# Designing a nanobody against MSS4

The target was the mammalian guanine nucleotide exchange factor MSS4: MEPCELQNELVSAEGRNRKAVLCQRCGSRVLQPGTALFSRRQLFLPSMRKKPDLVDGSNPDGDVLEEHWLVNDMFIFENVGFTKDVGNVKFLVCADCEIGPIGWHCLDDKNSFYVALERVSHE

The starting nanobody, numbered sequentially rather than by an antibody scheme: QLQLVESGGGLVQAGGSLRLSCTASGSANMMGWFRQGPGKEREFVAYIKFKSGSTYYADSVKGRFTISRDNAKNTLYLQMNSLKSEDTAVYYCAAKIFPGGSIRSVWGKGTRVTVSS

Here is the predicted structure of the unmutated complex.
């Protein structure tokens, strides 16, 4: 039911991104159209900043974001960067300008990468 | 800088076969093929992990296409059998490289495949 209710300008009938996913700051392409799945999951992402080196979470500011593009294989990414590990998590950043986090990855779930819809642009 | 050169595209009858090649100027962790048909978005076709040899295919080509590599020639192949008109596209070789732990994509210029009925 929920995937069908989210069919709109951004999400296809199959639950995929209709548009390319881009860095909001520099326009670097993160994902091609049709390559990721819409996923609803509550994930905490720290506030956006240049190259977040959040070793211990000394600044807890951030958002709990619910809407993500789920990527099931690293081969799918056009360009993406990663932070250092923060516990069992890596955050995703723009590979070009290093702003982020734009996404979230649990090290225990090797083939699941989440890109937050609110942290990226769509074209 | 890594460069990719595709070859092997052309005109082929439906039901026929064609073999694409992609020669790389250097090493990559993963290489594969995407395609873009007329008026469509670029879509994944197949890829191979060079270290393990593991292969992955889009559902639309599974059983008809075979991806392989020749490490000595630094060359990637896509054997396309039982071709259909919907396989008509520009086929792009892609490589994924990991500079500083980031994922970056390198693309070839593409080779056109036309499948006539």
């Amino acid at each position: 039911m929920e995937p069908c209710e989210l069919q709109n300008e951004l999400v296809s009938a199959e639950g995929r991104n209709r548009k390319a996913v881009l860095c909001q700051r520099c326009g670097s392409r993160v994902l091609q159209p049709g390559t990721a799945l819409f996923s609803r999951r509550q994930l905490f992402l720290p506030s956006m900043r240049k190259k977040p080196d959040l070793v211990d979470g000394s600044n807890p500011d951030g958002d709990v974001l619910e809407e993500h593009w789920l990527v099931n294989d690293m081969f799918i990414f056009e360009n993406v960067g990663f932070t250092k590990d923060v516990g069992n998590v890596k955050f995703l950043v723009c590979a070009d300008c290093e702003i982020g986090p734009i996404g979230w990855h649990c090290l225990d779930d090797k083939n699941s990468f989440y890109v937050a819809l609110e942290r990226v642009s769509h074209e | 800088q890594l460069q990719l050169v595709e070859s092997g595209g052309g005109l082929v009858q439906a039901g026929g076969s064609l073999r694409l090649s992609c020669t790389a100027s250097g090493s990559a962790n993963m290489m594969g093929w995407f395609r873009q048909g007329p008026g469509k978005e670029r879509e994944f076709v197949a890829y191979i992990k060079f270290k393990s040899g593991s292969t992955y295919y889009a559902d639309s080509v599974k059983g008809r296409f075979t991806i392989s590599r020749d490490n000595a020639k630094n060359t990637l192949y896509l054997q396309m059998n039982s071709l259909k008109s919907e396989d008509t596209a520009v086929y792009y070789c892609a490589a994924k490289i990991f500079p500083g732990g980031s994922i970056r994509s390198v693309w070839g210029k593409g080779t056109r495949v036309t499948v006539s009925s």

Every structure and effect on binding described here was predicted rather than measured, and is at best an informed guess.

1. The variant with K96I and S102M scored far below the starting design. The nanobody's K96 had rested against target F75 and hydrogen-bonded to the backbone of target F75 and F77, while its S102 only grazed the surface. The variant could not be placed on MSS4 with confidence. Isoleucine lacks lysine's hydrogen-bonding amine, a plausible cause, although S102M may have contributed.

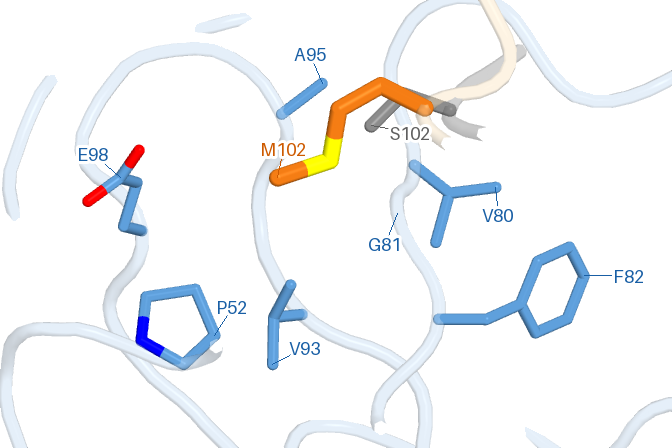
S102M near target V80, G81 and A95, with the old side chain in gray, the new one in orange and target residues in blue. Each close-up shows one of several predicted models, with close polar atoms joined by dashes; the discussion ignores those that don't recur across predictions.

2. Combining K49R, S102R and I103L lowered the predicted affinity. The nanobody's K49 had no consistent contact and S102 very little, whereas I103 lay against a hydrophobic patch of target M74, F77, V80 and F82. No reliable binding arrangement emerged, so the effects of the arginines and the leucine could not be separated.

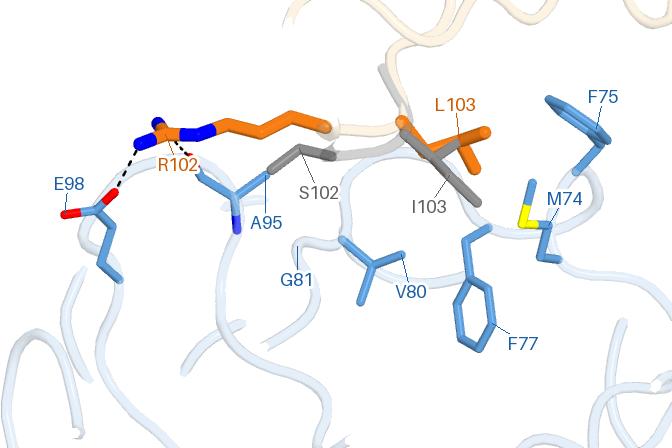
I103L and S102R with target M74, F77, V80, G81 and A95.

3. M30F, Y47L and S105H together were predicted to be very damaging. The nanobody's M30 and Y47 had both touched target F75, with Y47 also hydrogen-bonding to target D73. Its S105 had hydrogen-bonded to the target backbone at F77 and E78. The new complex was uncertain, but leucine cannot supply tyrosine's hydrogen bond, and histidine may be too large to replace a serine so close to the target backbone.

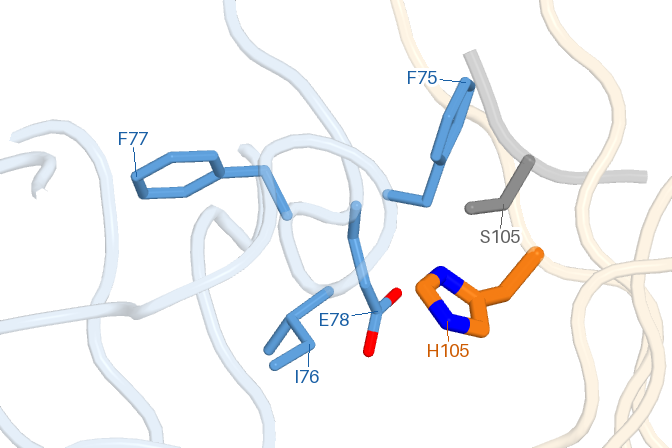
S105H beside target F75, I76, F77 and E78.

4. With Y47H, G101D and I103L, the variant ranked far higher than the start and became the running best. H47 kept the hydrogen bond to target D73 and the packing against target F75. Where glycine had only brushed target F82, D101 formed a backbone-to-backbone hydrogen bond with it, perhaps because a less flexible residue steadied the loop. L103 gave up packing against target V80 and F82, but still met M74 and F77 and held its backbone bond to V80. The nanobody's F44 also gained contact with target I76. No single mutation could be credited.

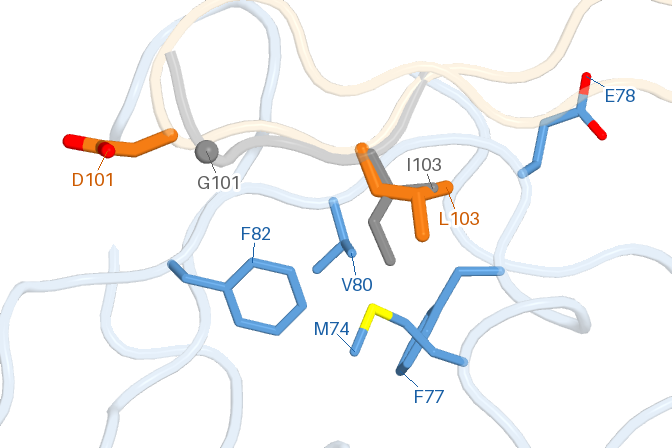
I103L and G101D with target M74, F77, V80 and F82.

5. Predicted affinity was far lower after M30Q, H47F and A94F were added to the new running best. Q30 still met target F75, but F47, with no polar group on its ring, lost target D73 and F75. F94 found no lasting contact where alanine had skimmed target F75. The nanobody's F34 and F44 also left that ring, and fresh contacts to it from nanobody N29 and L103 apparently did not compensate.

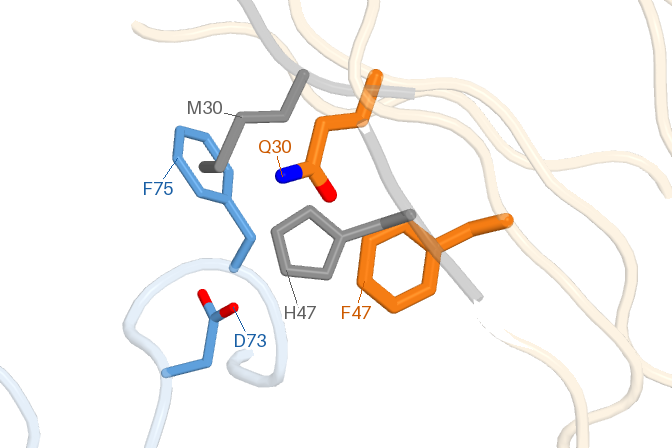
M30Q and H47F beside target D73 and F75.

6. The pair M31F and G32F ranked far lower than the running best. Both original residues had been just within reach of target F75, and the variant had no dependable placement. Adding large rings here, especially in place of glycine, may have filled the space that the target's own phenylalanine needed.

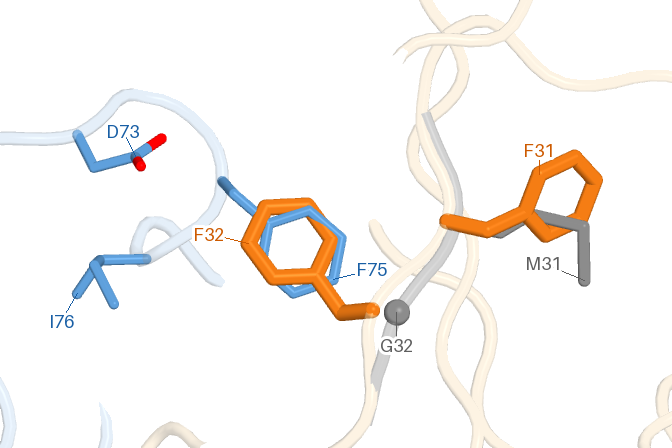
G32F and M31F, overlaid on the earlier design's pose, with target D73, F75 and I76.

7. A variant carrying D101W and L103W scored below the running best. The backbone bonds to target F82 and V80 survived, and W103 added packing against target V80 and a hydrogen bond to the backbone of target M74. Meanwhile, the nanobody's F98 traded target M74 for F82. That exchange, or the loss of aspartate's charge, may have outweighed the added contacts.

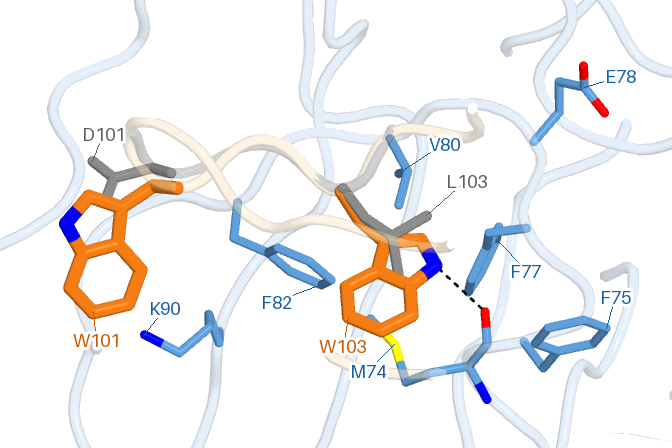
L103W and D101W with target M74, F77, V80 and F82.

8. K96M with D101S gave a much lower predicted affinity. M96 lay against target M74 and F75 but lacked lysine's hydrogen bonds to the target backbone, and S101 lost the backbone bond to target F82. The nanobody shifted, and its F44 came away from target F75 and I76. This suggested that the lost hydrogen bonds had helped hold the hydrophobic surfaces in register.

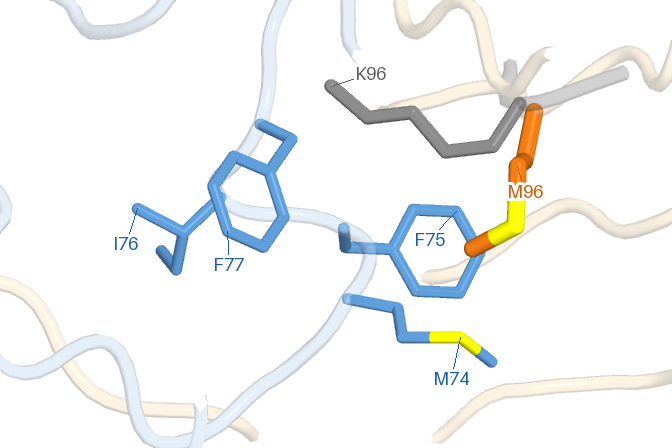
K96M beside target M74, F75, I76 and F77.

9. The mutations G32Y and H47V were predicted to be strongly damaging. The nanobody's G32 and H47 had both bordered target F75, and no convincing complex was found without them. Valine cannot reproduce histidine's hydrogen bond to target D73, while tyrosine at position 32 may have caused the same crowding suspected for phenylalanine.

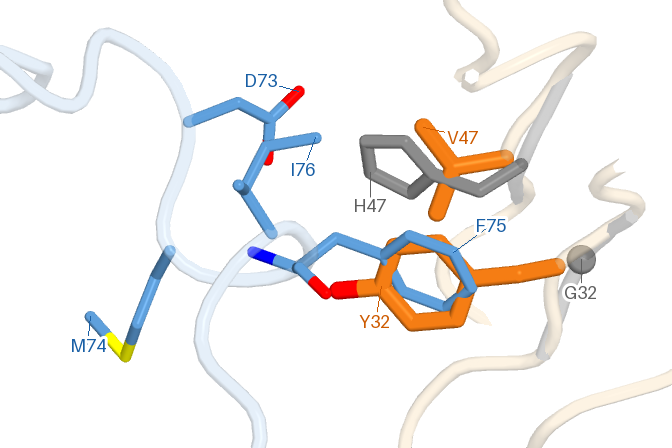
H47V and G32Y, overlaid on the earlier design's pose, with target D73, M74, F75 and I76.

10. Y56L, D101E and S105T scored far below the running best. Little changed at the interface: L56 stayed at the fringe of target D73, and E101 kept the backbone bond to target F82. T105 retained serine's contacts with target E78 but lost its hydrogen bond to the backbone of target F77. Threonine's extra methyl may have misaligned the hydroxyl, though the contacts did not fully explain so large a drop.

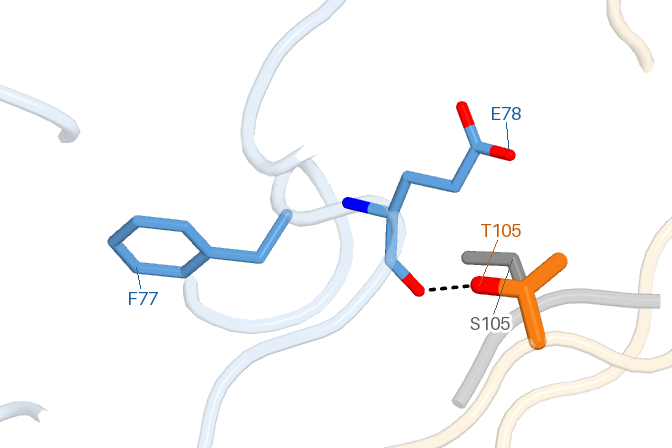
S105T beside target F77 and E78.

11. Introducing D101P, L103I and S105W sent predicted affinity far lower. The resulting binding geometry was unreliable, leaving only chemical clues. Proline restricts the backbone and lacks an amide hydrogen, which could have disrupted the pairing of position 101 with target F82. Tryptophan was probably a poor fit where serine had nestled against target F77 and E78.

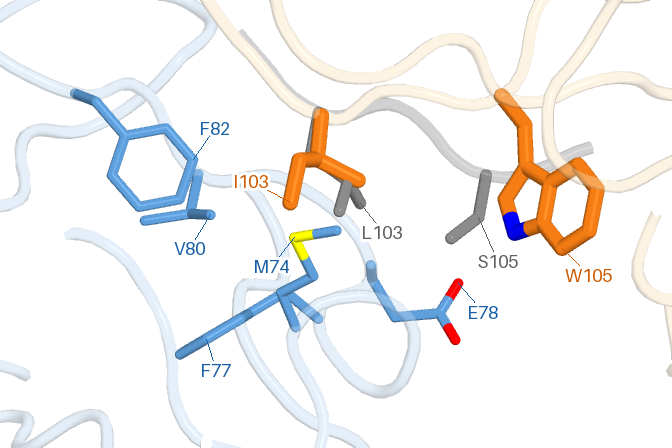
L103I and S105W with target M74, F77, E78, V80 and F82.

12. The variant with D101L and R104Y ranked far below the running best. The nanobody's R104 had formed a salt bridge with target D96, besides touching target A95 and hydrogen-bonding to its backbone. Uncharged tyrosine cannot make that salt bridge. With no trustworthy model of the new complex, however, a disturbance of the bond between position 101 and target F82 also remained possible.

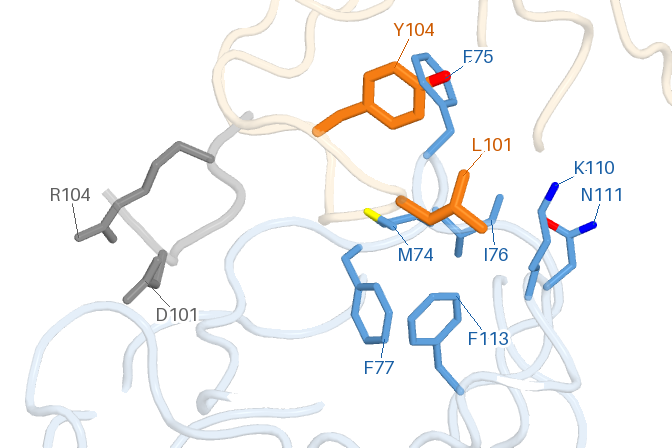
D101L and R104Y, overlaid on the earlier design's pose, with target M74, F75, F77, K110 and F113.

13. Together, K96V, L103I and S105F were predicted to be highly damaging. Where this variant sat on MSS4 was unclear. Isoleucine at position 103 had fitted the starting interface, so suspicion fell more on the other mutations, each of which removed a side chain able to hydrogen-bond to the target backbone around F77.

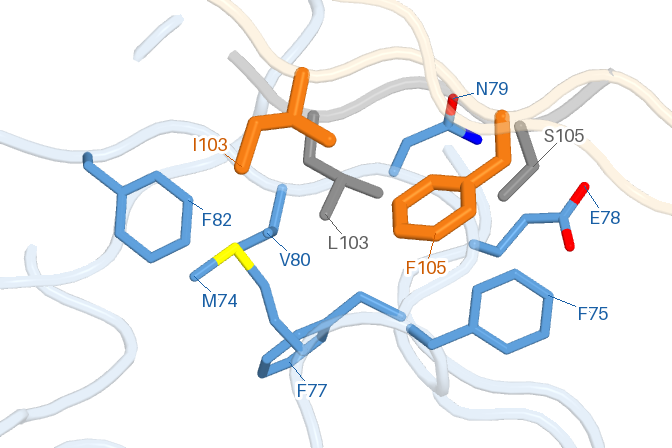
L103I and S105F, overlaid on the earlier design's pose, with target M74, F77, E78 and V80.

14. Pairing H47Y with F98L produced a variant that scored far below the running best. Y47 made the same contacts with target D73 and F75 as histidine had. L98, however, hardly reached target M74, against which phenylalanine had packed. Methionine often sits favorably against aromatic rings, so losing the ring looked the likelier cause.

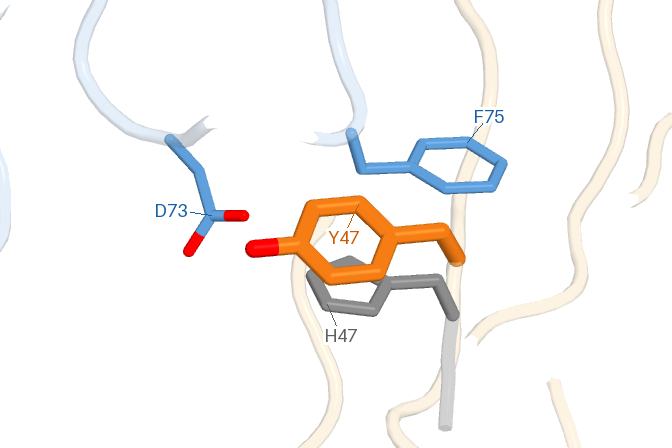
H47Y beside target D73 and F75.

15. H47Y with I97T was predicted to be advantageous, and this variant became the running best. Tyrosine again preserved the hydrogen bond to target D73 and the packing against target F75. Neither isoleucine nor threonine at position 97 consistently touched MSS4, so the contacts did not explain the gain. The result did strengthen the case that F98L had harmed the previous variant.

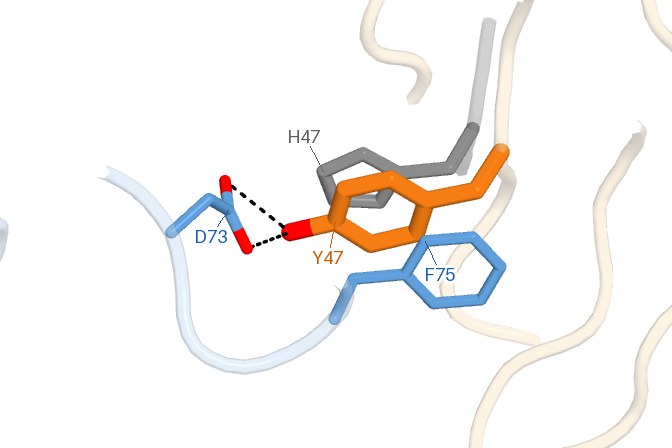
H47Y with target D73 and F75.

16. N29D and F98I ranked lower than the new running best. Position 29 had no persistent target contact before or after. I98, like leucine earlier, kept only a glancing contact with target M74. This again pointed to a preference for phenylalanine, although an effect of the added negative charge could not be excluded.

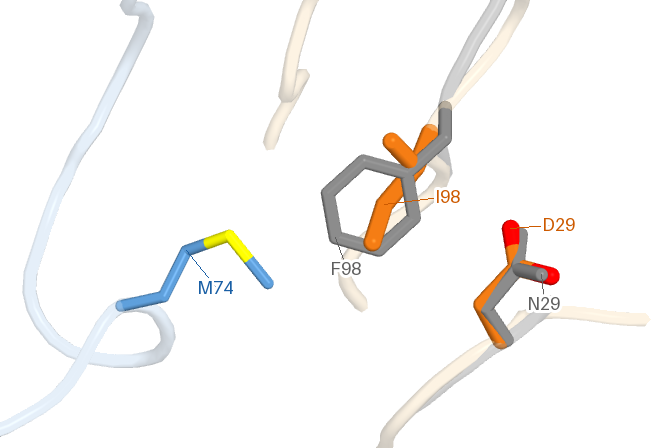
F98I and N29D with target M74.

17. A28P and S102L were predicted to be tolerated, ranking about level with the running best, and were not carried forward. P28, like alanine, made no regular contact with MSS4. L102 skimmed target V80, G81 and A95 as serine had, and now E98 too, while the nanobody's L103 gained packing against target V80. Both mutated positions appeared peripheral.

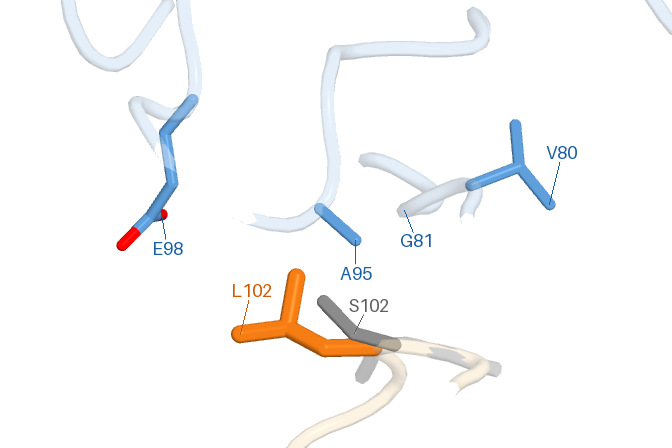
S102L near target V80, G81, A95 and E98.

18. Predicted affinity was far lower with L103V, R104H and S105K. The replaced stretch had packed against target M74 and F77, formed the salt bridge to target D96 and hydrogen-bonded to target E78. The variant found no credible docking position. A shorter hydrophobic side chain, a largely neutral histidine and a long lysine in serine's place could each have contributed.

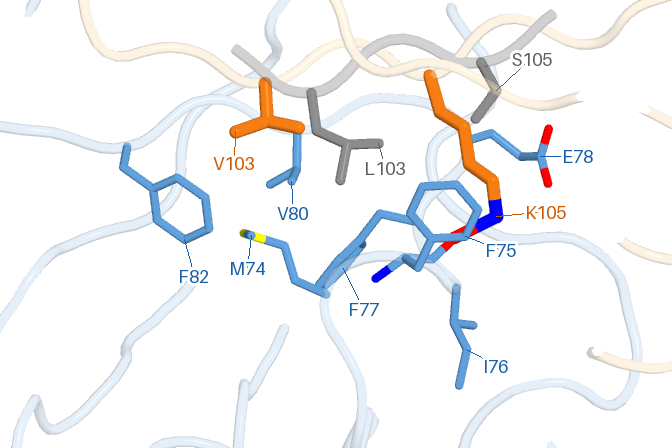
L103V and S105K with target M74, F77, E78, V80 and F82.

The best design overall was variant 15, which ranked far higher than the start, with a moderately confident predicted interface. It carried I97T, G101D and I103L, position 47 having returned to tyrosine.

Its sequence: QLQLVESGGGLVQAGGSLRLSCTASGSANMMGWFRQGPGKEREFVAYIKFKSGSTYYADSVKGRFTISRDNAKNTLYLQMNSLKSEDTAVYYCAAKTFPGDSLRSVWGKGTRVTVSS

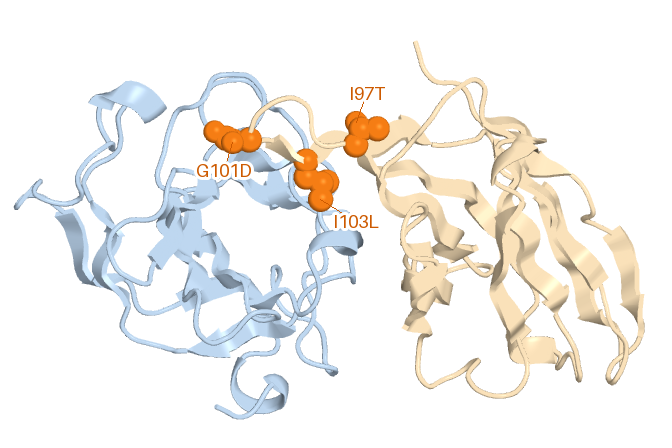
The final complex, with MSS4 in pale blue, the nanobody in pale orange and the side chains that differ from the start as orange spheres.

The predictions favored a nanobody that surrounded target F75 with its M30, F34, F44, Y47 and K96. Polar groups accompanied that packing: tyrosine or histidine at nanobody position 47 hydrogen-bonded to target D73, and lysine at 96 reached the target backbone. Next to this pocket, phenylalanine at 98 covered target M74, and leucine at 103 met target M74 and F77.

The rest of that nanobody loop supplied backbone pairing and complementary charges. In the final model, its D101 bonded to the backbone of target F82 and formed a salt bridge with target K51, while its L103 paired with the backbone of target V80 and its R104 with the charge of target D96. The small hydroxyl side chain of nanobody S105 fitted against the target backbone at F77 and E78, and nanobody W107 also hydrogen-bonded to target E78.

The predictions disfavored variants with aromatic bulk at nanobody positions 31 and 32, nonpolar residues at 47 or 96, aliphatic residues at 98, or any tested replacement of R104 or S105. Positions 28 and 102 appeared to allow some freedom. Because every variant combined mutations, these preferences for individual positions remain inferences.